Refining a minibinder against a viral metagenome N-acetyltransferase domain

The starting design is a helical minibinder of 75 residues that rests its first two helices and its N-terminal loop against the target, an N-acetyltransferase domain-containing protein from a viral metagenome.

Target sequence: MNIGTPSTYTQSKLIGTNSPTELKEGSYWMNIKENNEIVASLYVNPYNNTAYIIRDVFVSEKYRNKGYGSQLISGILEHLKLKNRSIYLYVDPKNIGAMKLYKKFNFKLIKSEGIWGDKYKFIP

Starting binder: GRSTYTVEEFKEAFAEVKPGGHLRQLLKLLRIAIKKARNPKLRKLAKETLESYKKTKDAEGAFALFEAALDTLTD

Backbone model:
Amino acid sequence: MNIGTPSTYTQSKLIGTNSPTELKEGSYWMNIKENNEIVASLYVNPYNNTAYIIRDVFVSEKYRNKGYGSQLISGILEHLKLKNRSIYLYVDPKNIGAMKLYKKFNFKLIKSEGIWGDKYKFIP
Amino acid sequence: GRSTYTVEEFKEAFAEVKPGGHLRQLLKLLRIAIKKARNPKLRKLAKETLESYKKTKDAEGAFALFEAALDTLTD
Repeated sequence: MNIGTPSTYTQSKLIGTNSPTELKEGSYWMNIKENNEIVASLYVNPYNNTAYIIRDVFVSEKYRNKGYGSQLISGILEHLKLKNRSIYLYVDPKNIGAMKLYKKFNFKLIKSEGIWGDKYKFIP
Repeated sequence: GRSTYTVEEFKEAFAEVKPGGHLRQLLKLLRIAIKKARNPKLRKLAKETLESYKKTKDAEGAFALFEAALDTLTD
């Protein structure tokens, strides 16, 4: 499971929702709240004018292994499939939970051992 | 991962950050360069860029300094 915080540009949109929120320039922010606490989130950017890249996938340590990662990925994929574009992400290969999650959603490894980690691709 | 990366690999990684101006990702890239740049001049410039950003909070300056290093250095 990748751990991160929202970018500064998305923090003003931290209102609880289980749906992607479109940000400026075609970027998306999605979060899940429990008890007024953000327990999971992700951030997506346009990538090379032809695709999207998922960044900053986060699940709070307290809430790991309870399905929130799957909810995030399922939700963003359903939204982005309407755009009919490939989706990229990077994962640290030591993050076994995140790797299992992405493989479950049919992300395929396309390049290993890069600076950002292992690169995966989803083809709609 | 790998123990070190080349200037060209850092150029590729930077190219994914620059168009969006994603400061958080730039800072992460600088930290990786400090630890894993094969070129010692790039390690030094990454450290100087990060320290300069911490003092000035000049994000555009940090992007420009690191880009200049990547454009001028080779392994």

The binder gathers nonpolar side chains around I115 and W116 in a target loop, while its polar residues reach target D56, Y90, K111 and K119. All structures here, and the effect of every change, come from computer prediction rather than measurement. Each round alters the best design so far, called the incumbent, and is judged against it.

Round 1 makes E12K and E16I in helix 1. Binder E12 forms a salt bridge with target K111, and binder E16 forms one with target K119 while hydrogen bonding to Y47 and Y90. The variant is predicted to bind about as well, so the incumbent stays. Both bridges vanish, the pose shifts, and the isoleucine lies against target Y47, I53, Y90 and W116. New nonpolar contact may offset the lost charge pairs.

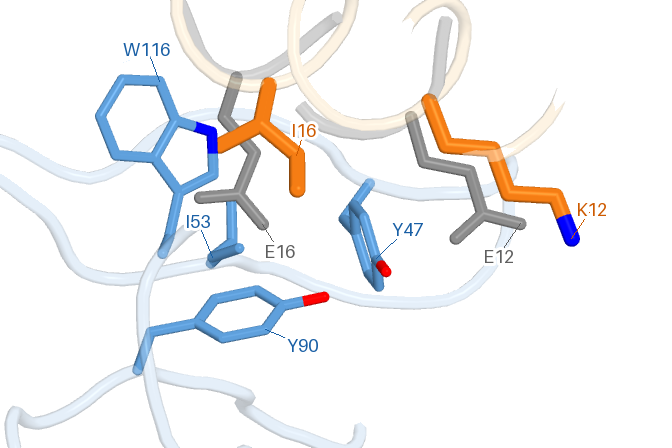
E16I and E12K near target Y47, I53, Y90 and W116 (blue), with old side chains (gray) overlaid on the pose of the new ones (orange). These views use one predicted model apiece and draw its polar contacts as dashes; the text counts only contacts that most of the models share.

Round 2 combines G20S and Q25H. Binder G20 has no lasting contact, and Q25, in helix 2, hydrogen bonds to target D56. This is a predicted gain, and both changes are kept. In a shifted pose, the histidine retains that bond and adds packing against target Y43 and R55. Binder H22 also reaches target Y43, while the serine only grazes the surface. The ring's broader contact is a plausible cause, though the changes are not separated.

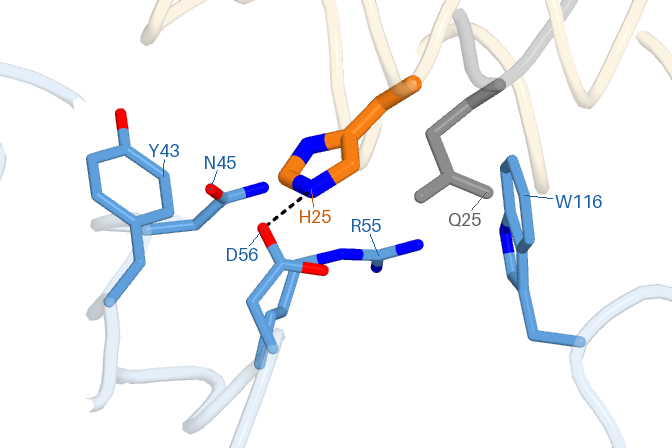
Q25H among target Y43, N45, R55, D56 and W116.

Round 3 tries F10S in helix 1, where the phenylalanine leans on target I115. The result is a large predicted loss, and no reliable pose emerges. A small polar serine probably cannot replace the ring as a cover for the isoleucine, and the binder's own packing may suffer too.

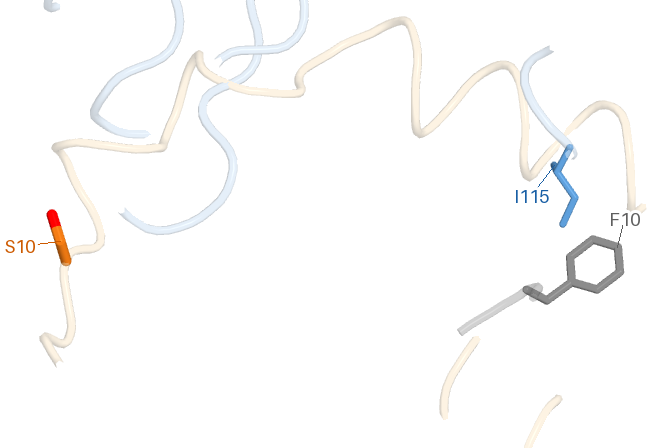
F10S beside target I115, with the variant placed on the earlier pose.

Round 4 makes two loop changes, Y5H and H22M. The tyrosine hydrogen bonds to the backbone of target E113 and G114 and lies over G114 and I115, while binder H22 touches target Y43. The variant is expected to be a weaker binder. Binder H5 keeps only the contact with target I115, and the methionine meets target L23 and Y43. The missing backbone bonds are a likely cost, but either change could contribute.

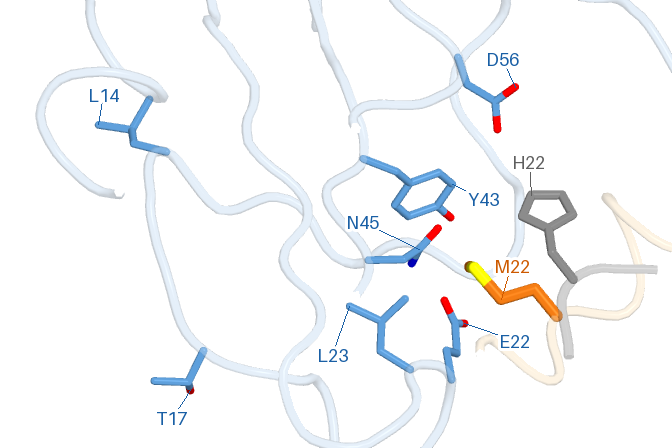
H22M with nearby target residues, including L23, Y43, N45 and D56.

Round 5 pairs E16D with L23A. Binder E16 lies along target Y47, I53 and Y90 and bridges to K119, and binder L23, in helix 2, touches target S19. The pair is predicted to bind worse. Aspartate hydrogen bonds to both tyrosines but loses target I53 and K119, and the alanine makes no stable contact. Shorter reach at either position could explain this.

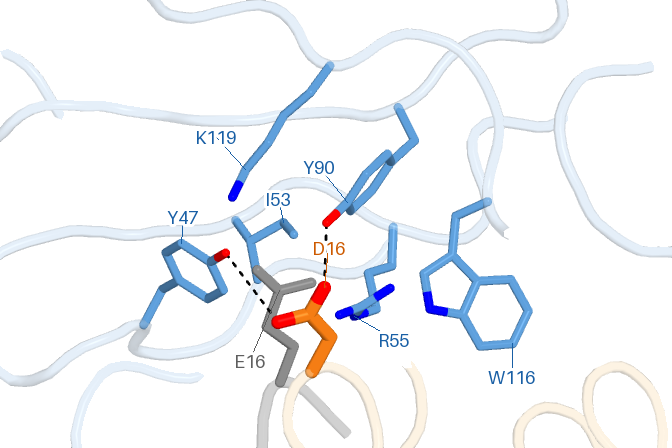
E16D with target Y47, I53, R55, Y90, W116 and K119.

Round 6 changes that same glutamate alone, as E16W, and yields a poorer predicted binder. The tryptophan spreads over target Y47, I53, Y88, L89, Y90 and W116, but the pose shifts and binder H25 leaves target Y43. Since isoleucine was tolerated alongside E12K, the trouble may be bulk as well as lost charge. Touching more of the target need not mean fitting it better.

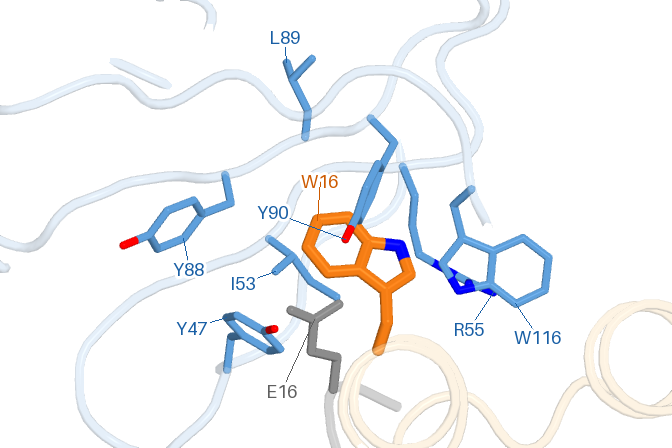
E16W with target Y47, I53, R55, Y88, L89, Y90 and W116.

Round 7 tests S20A at the end of helix 1, where the serine brushes target T21, S27, Y43 and N45. Predicted binding is essentially unchanged, and serine stays. Alanine still skims target N45, so the hydroxyl seems to matter little. This hints that Q25H drove the gain in round 2, although replacing a flexible glycine may also have helped.

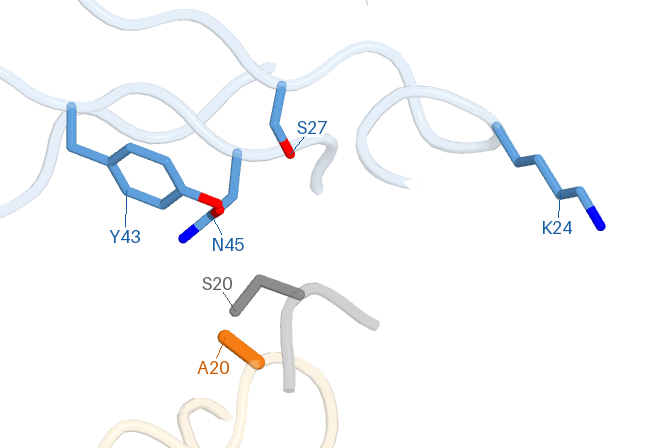
S20A near target K24, S27, Y43 and N45.

Round 8 makes V17I in helix 1, where the valine sits against target W116. The variant is predicted to bind better and becomes the incumbent. Isoleucine touches the same tryptophan and gains no new partner, so its extra carbon presumably fills the space beside the ring more snugly.

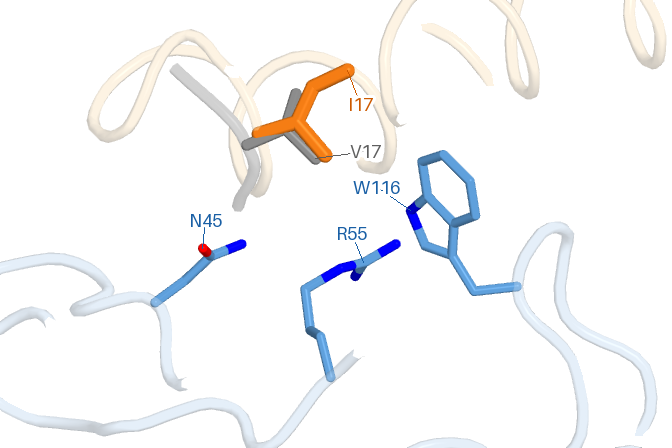
V17I with target N45, R55 and W116.

Round 9 brings V7I and P19D to helix 1. The valine has no persistent target contact, and the proline just reaches target K24. The outcome is a predicted loss. Neither new residue holds on to the target, and the contacts offer no clear explanation.

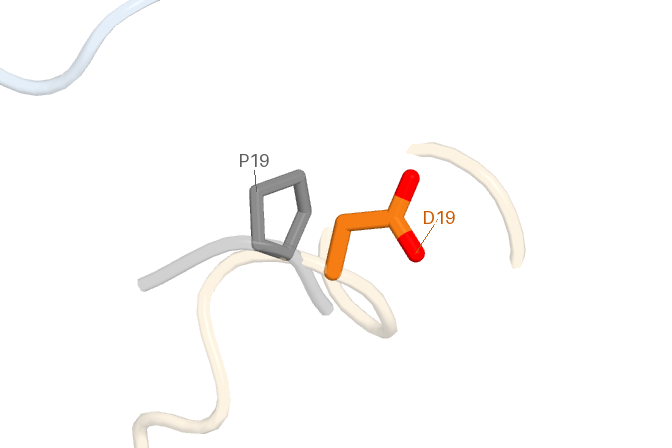
P19D, with no target residue near enough to be drawn.

Round 10 tries E9K and S20Q. Binder E9, in helix 1, grazes target I115, and in the current incumbent binder S20 hydrogen bonds to target N45. A weaker binder is expected. The lysine rests on target I115 but comes close to the positive charge of target K111, and the glutamine touches target N45 without the bond. Repulsion, the longer glutamine or both may be responsible.

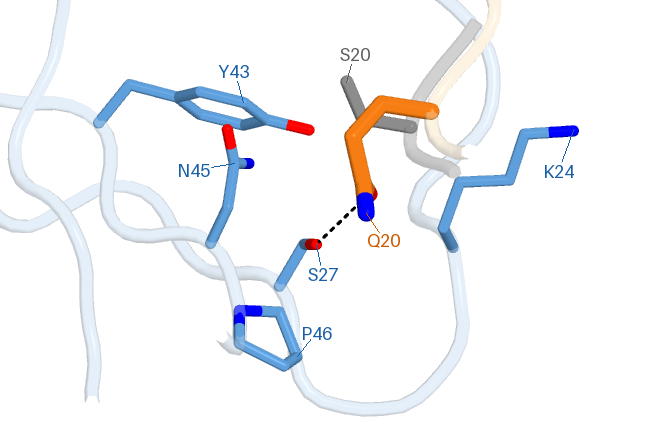
S20Q near target K24, S27, Y43, N45 and P46.

Round 11 makes E60D in helix 4, at a position with no regular target contact. Predicted binding holds level, and the incumbent stands. The aspartate likewise stays off the target and preserves the charge, which probably explains the indifference.

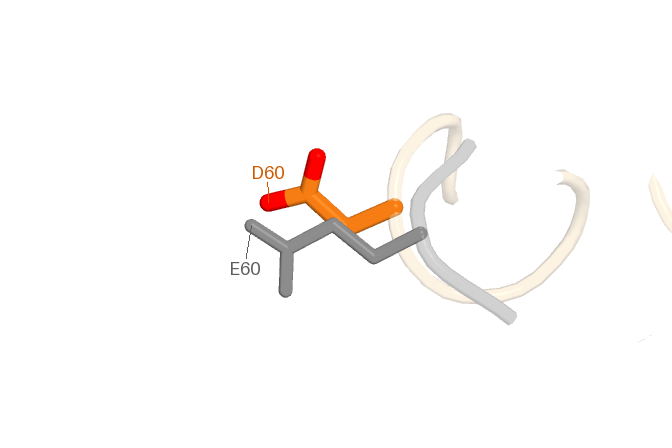
E60D, with no target residue within drawing range.

Round 12 combines F10Y and I17V, whose original side chains meet target I115 and W116 respectively. This design is predicted to bind worse, although both contacts persist. Undoing the gain of round 8 could account for the result, so the effect of the added hydroxyl at binder position 10 remains unknown.

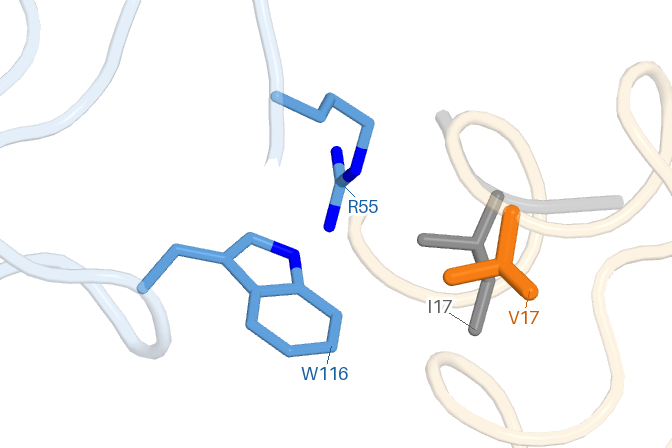
I17V beside target R55 and W116.

Round 13 introduces L65S in helix 4, where the leucine does not engage the target. There is neither a predicted gain nor a loss, and the change is not kept. Serine makes no lasting contact either, suggesting that this position contributes little to the interface.

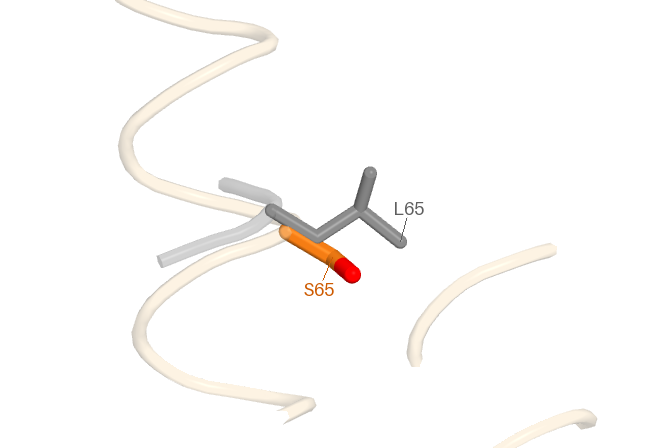
L65S, with no target residue close enough to show.

Round 14 makes Y5V and E9D. The tyrosine bonds to the backbone of target E113 and G114, and the glutamate lightly touches target I115. The variant is a far poorer predicted binder and cannot be placed on the target with confidence. Valine has neither the tyrosine's reach nor its hydroxyl, making it the likelier cause, though E9D is not tested alone.

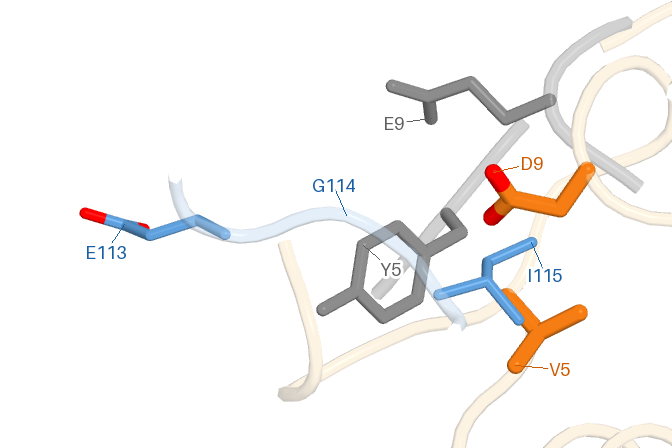
Y5V and E9D placed on the earlier pose, near target E113, G114 and I115.

Round 15 applies Y5H by itself to that same backbone-binding tyrosine. It is expected to be a weaker binder. Histidine still covers target G114 and I115, but the hydrogen bonds are gone. A ring apparently preserves the packing, while the bonds need tyrosine's length and hydroxyl. This change could therefore explain the loss in round 4.

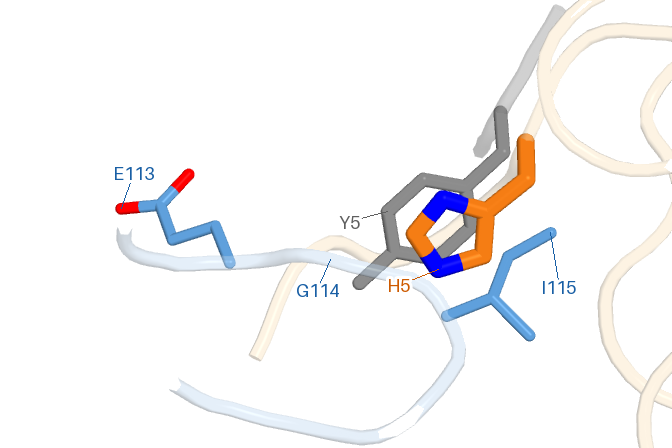
Y5H against target E113, G114 and I115.

Round 16 joins A13L and L29N. The alanine, in helix 1, nestles against target I115 and W116, and the leucine meets that tryptophan from helix 2. The predicted loss is large, with no dependable pose to inspect. Leucine may overcrowd the alanine's niche, and asparagine may put a polar group where nonpolar cover is needed. Either could suffice.

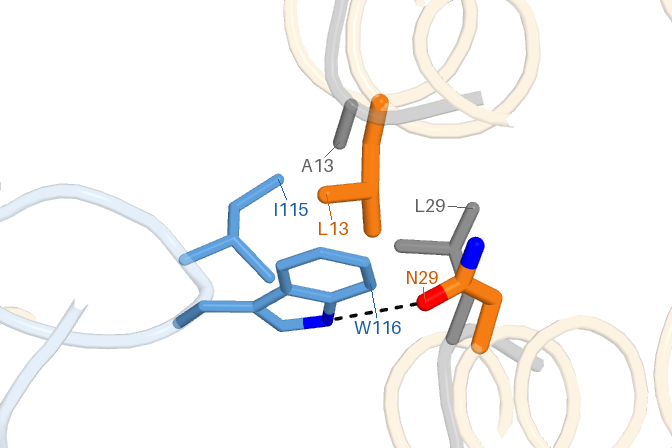
A13L and L29N with target I115 and W116.

Round 17 pairs P19D with H22D. The proline skims target K24, and the loop histidine rests on target Y43. The variant is a better predicted binder, and both changes are kept. Binder D19 makes a backbone hydrogen bond to target K24, while binder D22 gives up the tyrosine contact and sits near the like charge of target D56. The new bond may outweigh that repulsion, but the contacts explain the gain only partly. P19D also appeared in the loss of round 9, so neither change earns the credit alone.

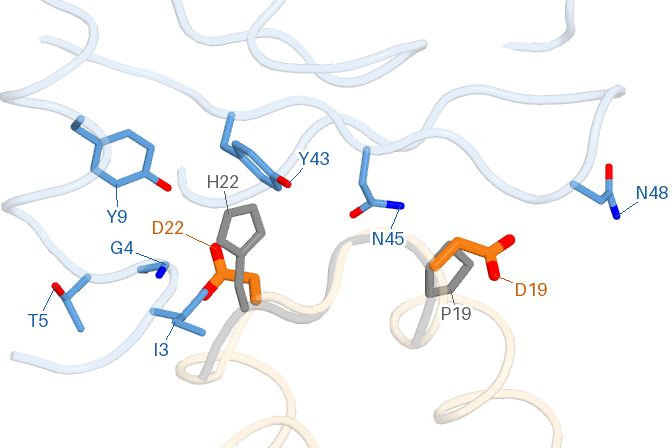
H22D and P19D with target residues including Y9, Y43, N45 and N48.

This design is the best overall. It carries V17I, P19D, G20S, H22D and Q25H, and is predicted to bind far better than the start, with a confidently modelled interface.

Final binder: GRSTYTVEEFKEAFAEIKDSGDLRHLLKLLRIAIKKARNPKLRKLAKETLESYKKTKDAEGAFALFEAALDTLTD

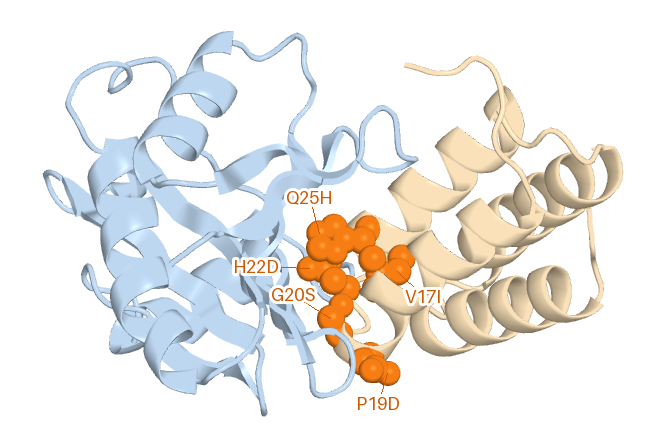
The whole final complex, with the target pale blue, the binder pale orange and the changed side chains as orange spheres.

The predictions favor, above all, a close nonpolar fit around target I115 and W116. On the binder, that means a ring at F10, a small residue at A13, isoleucine over valine at 17, and hydrophobic cover from L29 and I32, although positions 13 and 29 were only changed together and 32 never was. They also favor tyrosine at binder position 5, which both covers the target loop and bonds to its backbone.

On the more polar surface nearby, binder E16 combines packing against target Y47, I53 and Y90 with salt bridges to target R55 and K119. Binder H25 similarly combines a hydrogen bond to target D56 with packing against Y43 and R55. A small serine or alanine suits binder position 20, and aspartates at 19 and 22 are favored as a pair. The predictions argue against shrinking binder Y5 or F10 and against tryptophan at 16. Less certainly, they discourage aspartate at 16, bulk at 13, polarity at 29 and lysine at 9, near target K111. The changes tried in helix 4, away from the interface, offer no predicted benefit.